The surface this antibody covers is mostly β-strand, with aromatic and aliphatic side chains in the middle and short loops and charged residues around the rim. It belongs to a YcxB-like C-terminal domain-containing protein from Agarivorans albus, and the sequence used may be just one domain of it.

Target: MGKPEATLELESYRFRVASGAGSSEIEWSLIKQVWKFDGLWLLFFSAGEFMTLPTENISGENLEFILTRLEEVGAKVV

Starting antibody: VH: EVQLQESGPGLVKPGGSLSLSCAASGFTISKGLMSWVRQTPERGLEWVAYIFGEKGSTYAPSTVKGRFTVSRDNAKNTLYLQMNSLTSEDTAVYYCAAGTFYSVGRFEYWGQGTLVTVSS VL: DIQMTQSPASLSASVGDRVTITCRASENIDDFLAWYQQKPGKSPKLLVYNADSLEEGVPSRFSGSGSGTDFSLTISSLQPEDFATYYCQHMWTNMITFGSGTKLEIK

Modelled complex:
């Protein structure tokens, strides 16, 4: 059994996450808070609603891009 | 059915050390947030430490940081708390508390609690 | 560090009364707030999460409200089994803080 593959496409005002199961487009402005754990970020839309972002395969340049977009829309990064 | 069971009560002298364990069943501890929470009548509920995620990130408040260490053994499905340099202010009932991965921020499951007494 | 101020510290009420307990955060915590009930000799029990969502199995007389800094737990018609201590709790910045508690006693 192989591991699921996913792609991440970053744009100025949204990003796309795609995998074998489907894809989603998410505006940066919907994210209220980011919790940064080792190898995994939680991106909160609200207290009861978040998505996961595995970070082990994301370049440092792309991680900085993501943080810049989130800070520009006023998300709290912790 | 989810069950959390803390190790039995402990009595220790000031300056001493004690290790607590919490055995979980019906719940995979590596897939949730596992926390220690303590309680006294005077101070109520106080968060002590938690461990979260498959990599096992740990967090603790400044009141116990450096003295208490949370850890887990995923194979035994057991949470641990190592307590060092204990003082009488650490006397409390210690609870094991848990939330699932999808309920981060709240504790759906609690153990029965275990009394730790730090006394001469 | 976000402090939680819970009031009142204690409250006496009669069966059938409407009771409101408050919790105030020192900073905006959005809706990242939970409420717990604890009876003497028992472990805490989750009542409300995300400020206003009722946990499965909790009677509908319990309700949570608020966002930002000011939060309330209301019991619309107090029952004998509701005499307990109530705690609020947040995890807004991935750190956990409980309120000081409100002891609800029978009048």
């Amino acid at each position: 059994m192989g591991k699921p593959e996913a792609t991440l496409e970053l744009e100025s005002y949204r990003f796309r996450v795609a995998s074998g199961a489907g894809s989603s487009e998410i505006e940066w402005s919907l994210i209220k808070q980011v919790w940064k754990f080792d190898g995994l970020w939680l991106l909160f839309f609200s207290a009861g609603e978040f998505m996961t972002l595995p970070t082990e395969n994301i370049s440092g340049e792309n991680l900085e891009f993501i943080l810049t977009r989130l800070e520009e829309v006023g998300a709290k990064v912790v | 059915e989810v069950q959390l069971q803390e190790s039995g009560p402990g009595l220790v002298k000031p300056g001493g050390s004690l290790s607590l364990s919490c055995a979980a069943s019906g719940f995979t501890i590596s897939k949730g947030l596992m926390s220690w929470v303590r309680q006294t009548p005077e101070r109520g509920l106080e968060w002590v430490a938690y461990i979260f995620g498959e990599k096992g990130s740990t967090y603790a408040p400044s009141t116990v940081k450096g003295r208490f260490t949370v850890s887990r053994d995923n194979a035994k499905n057991t949470l641990y708390l190592q307590m060092n340099s204990l003082t009488s202010e650490d006397t409390a009932v210690y609870y094991c508390a848990a939330g699932t991965f999808y309920s981060v921020g709240r504790f759906e499951y609690w153990g029965q609690g275990t009394l730790v007494t730090v006394s001469s | 560090d976000i402090q939680m101020t819970q009031s009142p510290a204690s409250l006496s009420a009669s069966v059938g009364d409407r009771v409101t307990i408050t919790c105030r955060a020192s900073e905006n915590i959005d809706d990242f707030l939970a409420w717990y009930q604890q009876k003497p000799g028992k472990s805490p029990k989750l009542l409300v999460y995300n400020a206003d969502s009722l946990e499965e199995g909790v009677p509908s007389r319990f309700s949570g409200s608020g966002s930002g800094t000011d939060f309330s737990l209301t019991i619309s018609s107090l029952q004998p089994e509701d005499f307990a201590t109530y705690y609020c709790q947040h995890m807004w910045t991935n750190m956990i803080t409980f309120g000081s508690g409100t002891k609800l006693e029978i009048k």

Every structure here is a prediction, and every outcome is computed from those models rather than measured. Residues are numbered sequentially along each chain, not by an antibody scheme. Binder residues carry VH or VL, and all others are the target's.

In the starting model, VH Phe52 and VH Tyr59 lie against Phe37, while VH Phe101 covers Leu40, Phe50 and Thr52. Trp35 is surrounded by VH Val104 and VL Phe32, Met91, Trp92 and Asn94. Each round is compared with the parent sequence, the best design up to that point.

What happens with VH F52N + VL D30N + VL T93V? The variant scores below the parent sequence. Before the swaps, VH Phe52 in CDR-H2 rests on Phe37 and Leu42, VL Asp30 in CDR-L1 grazes Lys32, and VL Thr93 in CDR-L3 meets Val78. The variant cannot be placed reliably, so its contacts are unknown. A small amide is plausibly a poor substitute for a ring on a hydrophobic patch, but no single swap can be blamed.

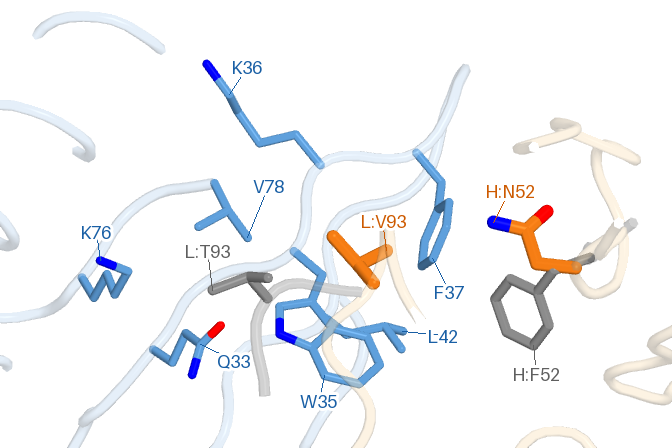
VL T93V and VH F52N, laid onto the earlier pose near Trp35, Phe37, Leu42 and Val78, with old side chains gray, new ones orange and target residues blue. Throughout, dashed lines are the polar contacts of just the one model drawn; some don't hold up in repeat predictions, and the text doesn't count them.

How does VH S57Y + VH Y59F + VH Y102S fare? It also scores below the parent sequence. In CDR-H2, VH Ser57 had hydrogen-bonded to the Asp38 backbone and VH Tyr59 had leaned on Phe37, while VH Tyr102 in CDR-H3 only brushed Phe50. Again there is no trustworthy pose. Tyrosine may be too bulky to replace a serine so near the target's backbone, though that remains a guess.

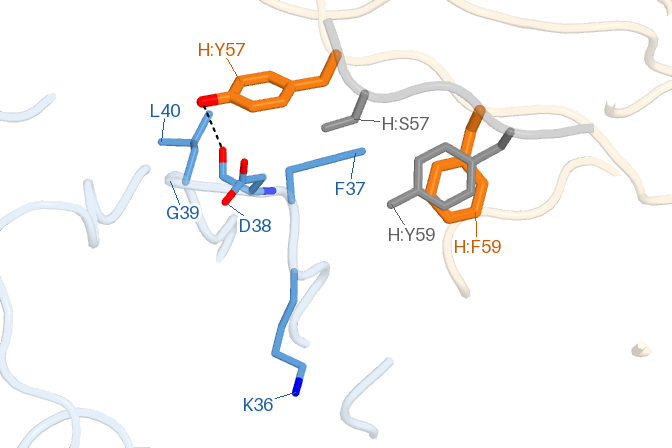
VH S57Y and VH Y59F beside Phe37, Asp38 and Gly39.

What about VH G105T, in CDR-H3? This scores far above the parent sequence and takes its place. The glycine made no lasting contact, whereas threonine settles against Trp35 and Phe44, and neighbouring VH Val104 now reaches Phe44 too. A small branched side chain probably fills space beside the two rings, and may also steady the loop.

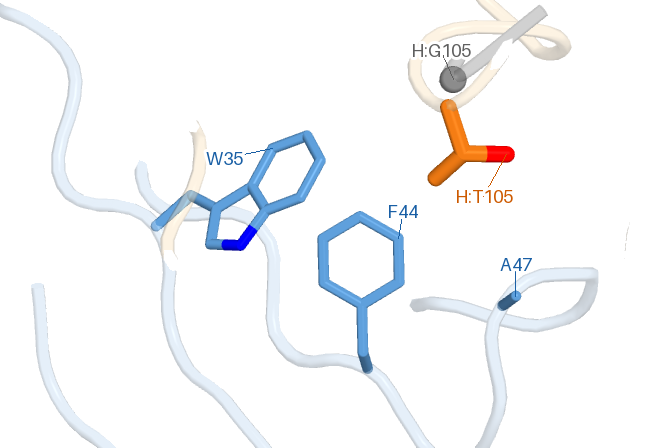
VH G105T with Trp35, Phe44 and Ala47.

Where does VH F52R + VL N50L + VL N94D land? Far below the parent sequence. The swaps replace the VH ring on Phe37 and Leu42, a CDR-L2 contact with Ala47, and a CDR-L3 contact with Trp35 and Val78. No dependable pose emerges. Two new charges would face largely nonpolar surface, which is a likely cost, although the three effects cannot be separated.

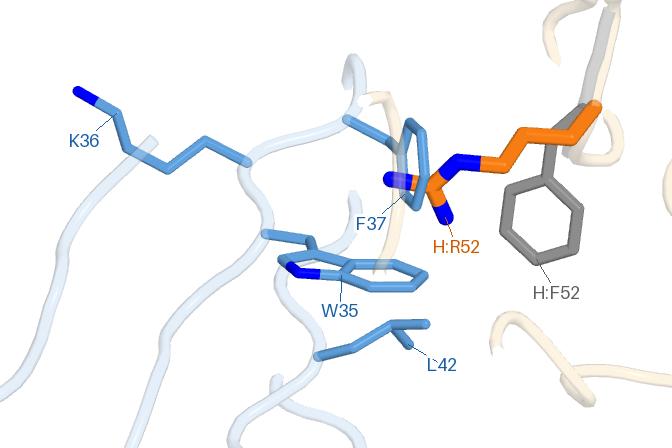
VH F52R, laid onto the earlier pose near Trp35, Phe37 and Leu42.

What does one added methyl group do in VH S57T? The design scores below the parent sequence. Both serine and threonine touch Phe37 and hydrogen-bond to the Asp38 backbone, so the contacts do not explain the drop.

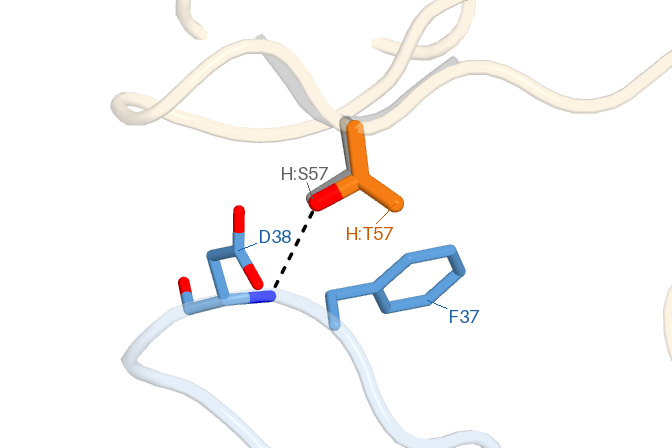
VH S57T next to Phe37 and Asp38.

And VH T100L, in CDR-H3? It scores about level with the parent sequence, which stays. Neither residue keeps in contact with the target, so the extra hydrophobic bulk presumably has nothing to cover.

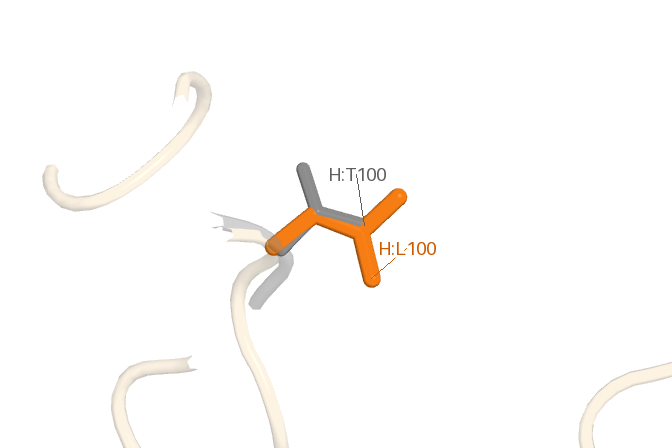
VH T100L, with no target residue close enough to be drawn.

What follows from VH T105S? The result is a score below the parent sequence. Threonine sat against Trp35 and Phe44, but serine merely skims Ala47, and VH Ser57 loses touch with Phe37. Since threonine outscores both glycine and serine here, its methyl group seems to matter, either by filling space or by shaping the loop.

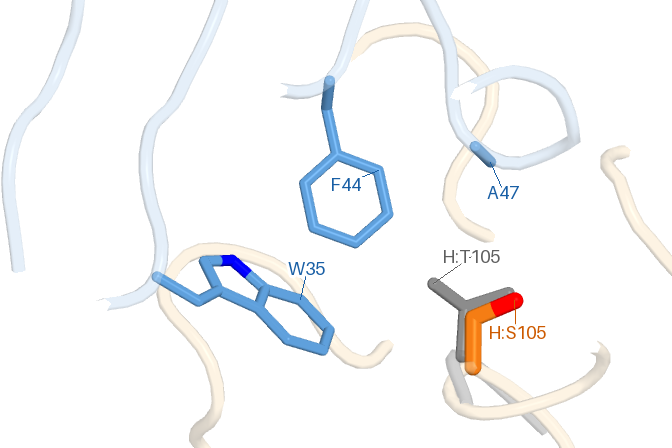
VH T105S with Trp35, Phe44 and Ala47.

How does VL T93V do alone? It scores above the parent sequence and is carried forward. Threonine had touched Val78 and made a backbone hydrogen bond to Gln33. Valine, similar in shape but nonpolar, lies against Trp35 and Phe37 instead.

The rest of the interface adjusts too. VL Asp30 and VL Phe32 pick up Gln33, and VH Tyr59 takes over the hydrogen bond to the Asp38 backbone from VH Ser57. VH Ser57 also leaves Phe37, and VH Phe52 leaves Leu42. The gain may owe as much to this reseating as to the valine itself. This swap was part of the first round's lower-scoring trio, a reminder that a group's result is no verdict on each member.

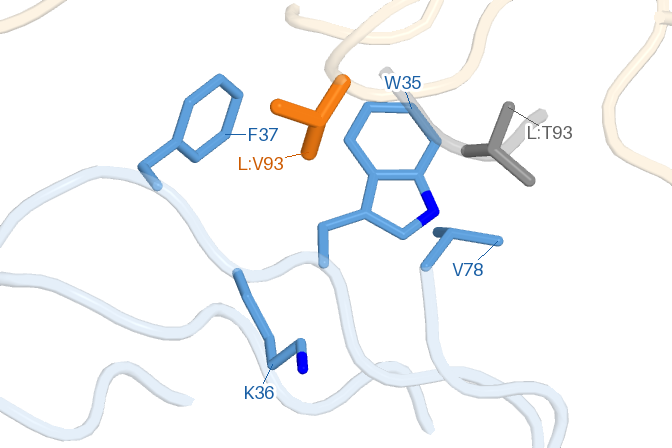
VL T93V, with the old binder laid onto the new pose, near Trp35, Phe37 and Val78.

What comes of VH Y102G + VL W92D + VL V93T? The combination scores above the parent sequence and becomes the new one. VL Trp92 had lain against Trp35, Lys76 and Val78. Aspartate keeps Trp35 and Val78 and forms a salt bridge with Lys76, which VL Glu27 gives up. The restored VL Thr93 touches Phe37 and Val78, while VH 102 only grazes Phe50 before and after. VH Tyr59 loses its hydrogen bond to Asp38.

Pairing an acid with Lys76 from CDR-L3 is an appealing explanation, but no variant isolates it. Valine at VL 93 is evidently not essential in this setting.

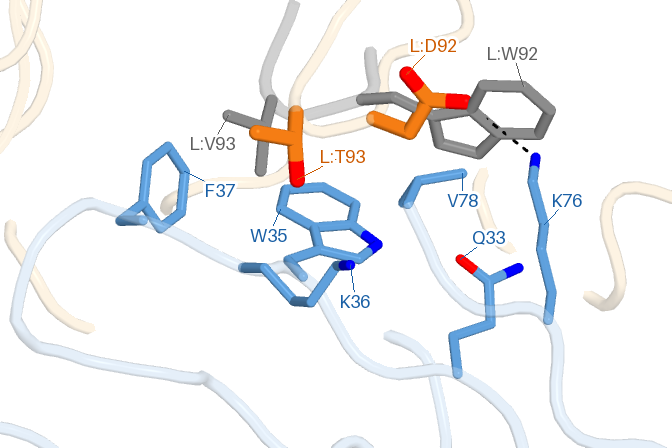
VL W92D and VL V93T with Trp35, Phe37, Lys76 and Val78.

What is the effect of VH Y59F by itself? It scores about even with the parent sequence and is not kept. Either ring meets Phe37, and VH Phe52 regains Leu42. The hydroxyl appears dispensable here.

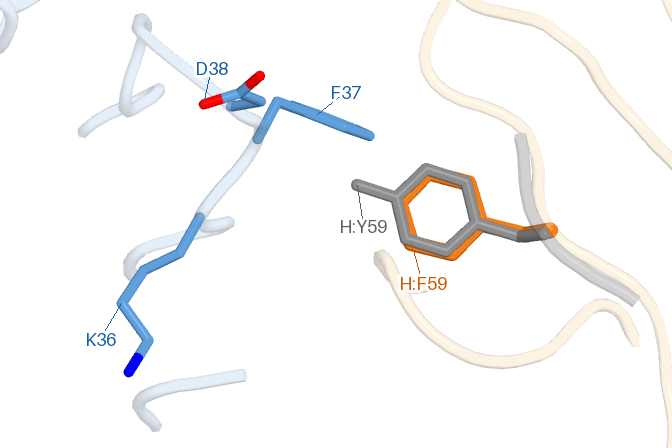
VH Y59F beside Lys36, Phe37 and Asp38.

How about adding a hydroxyl, with VH F52Y? Again the score is much like that of the parent sequence, which remains. Tyrosine holds on to Phe37, as phenylalanine did. VH Val104 gains Leu42, while VH Phe101 loses Leu40, Phe50 and Thr52, suggesting that this patch is not decisive or that its loss is offset.

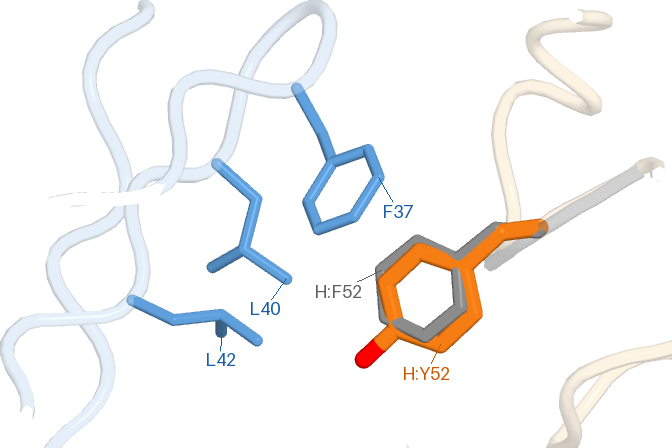
VH F52Y with Phe37, Leu40 and Leu42.

What happens when VH K55S removes a charge from CDR-H2? The variant roughly ties with the parent sequence and is set aside. Lysine ran alongside Asp38 and formed a salt bridge with Glu56, whereas serine hydrogen-bonds to the Asp38 backbone. One polar contact may compensate for the other, and salt bridges exposed to water often contribute little.

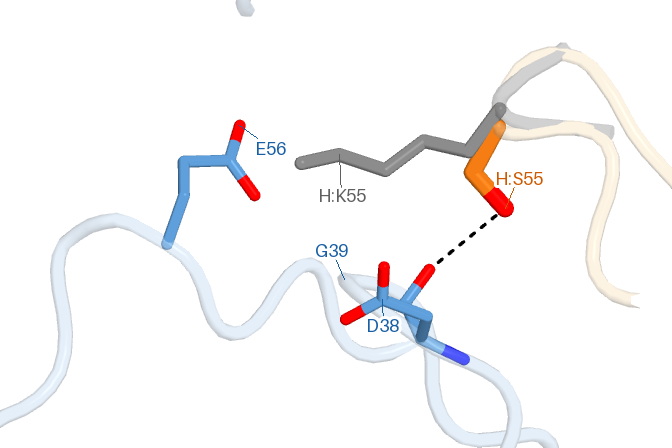
VH K55S near Asp38, Gly39 and Glu56.

And VL I29V, in CDR-L1? It scores on a par with the parent sequence, so the isoleucine stays. Both side chains have only glancing contact with Gln33, leaving little for the trim to alter.

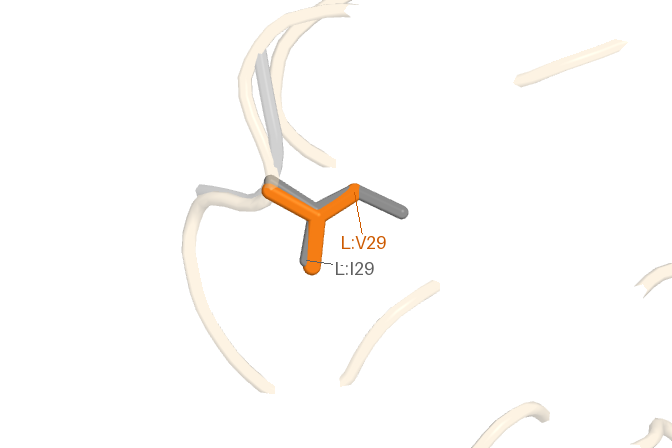
VL I29V, with no target residue near enough to be shown.

Where does VH T105S + VL I29M + VL D31Y end up? It scores below the parent sequence. VL Asp31 had touched Ala47 and hydrogen-bonded to its backbone. Tyrosine bonds to the Phe45 backbone instead and spreads over Phe45, Ser46 and Gly48. Meanwhile VL Phe32 loses Ser46 and Ala47, VL Asn50 loses Ala47, and VL Met29 makes no stable contact.

On the other chain, VH Thr105 by now only brushes Trp35, Phe44 and Ala47, yet VH Ser105 sits against Trp35, and VH Val104 gains Leu42. The bulky tyrosine may displace its neighbours, but the serine has already scored lower alone, so the cause is uncertain.

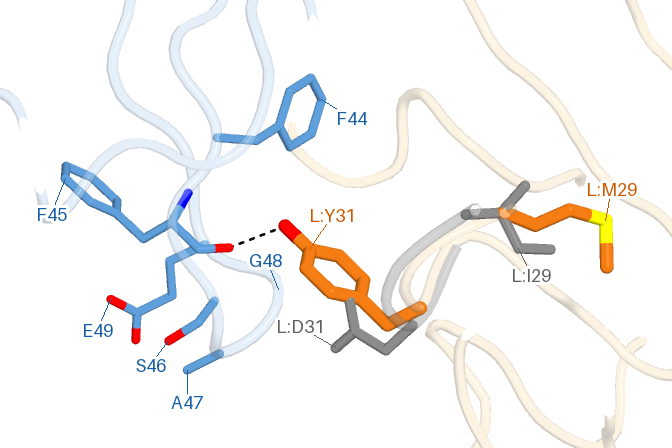
VL D31Y and VL I29M near Phe45, Ser46, Ala47 and Gly48.

What does VH G102W do? It scores about the same as the parent sequence and is not adopted. Tryptophan rests on Phe50, which glycine scarcely reached, but the added contact brings no clear predicted benefit.

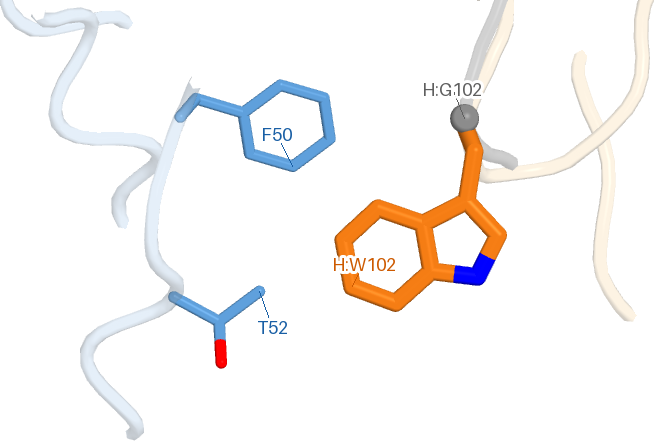
VH G102W with Phe50 and Thr52.

The best design overall is therefore the one from the ninth round, differing from the start by VH Y102G + VH G105T + VL W92D. It scores far above the starting antibody, and its interface is predicted with confidence.

Final antibody: VH: EVQLQESGPGLVKPGGSLSLSCAASGFTISKGLMSWVRQTPERGLEWVAYIFGEKGSTYAPSTVKGRFTVSRDNAKNTLYLQMNSLTSEDTAVYYCAAGTFGSVTRFEYWGQGTLVTVSS VL: DIQMTQSPASLSASVGDRVTITCRASENIDDFLAWYQQKPGKSPKLLVYNADSLEEGVPSRFSGSGSGTDFSLTISSLQPEDFATYYCQHMDTNMITFGSGTKLEIK

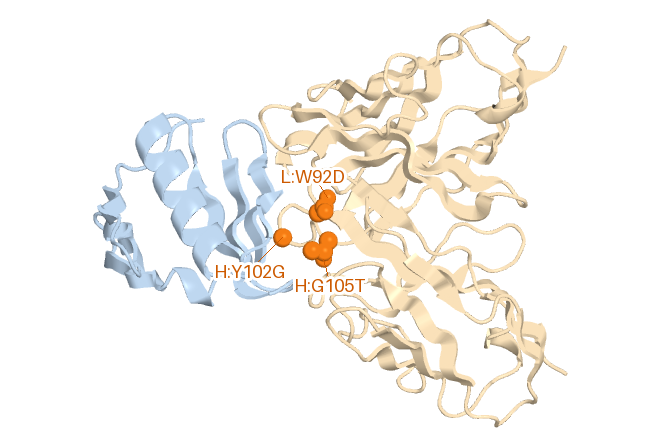
The whole final complex, with the target pale blue, the binder pale orange and the side chains that differ from the start as orange spheres.

The predictions favor a binder that covers the target's aromatic centre. Trp35 and Phe44 take nonpolar side chains, supplied by VH Val104 and VL Phe32, with VL Met91 also on Trp35. Nearby, threonine at VH 105 gives the clearest gain, though its direct contacts vary between models. Phe37 is met by rings at VH 50, 52 and 59, and either phenylalanine or tyrosine serves at the last two. A small branched residue suits VL 93.

At the rim, the best model places aspartates at VL 92 for Lys76, VL 30 for Gln33 and VL 31 for the Ala47 backbone, although none is tested alone. The swaps tried at VH 55, 100 and 102 and the valine at VL 29 make little difference by themselves. The predictions argue against shrinking VH Thr105 or enlarging VH Ser57. More tentatively, since the evidence comes from combined swaps, they disfavor a nonaromatic polar residue at VH 52, a charge at VL 94 and a bulky ring at VL 31.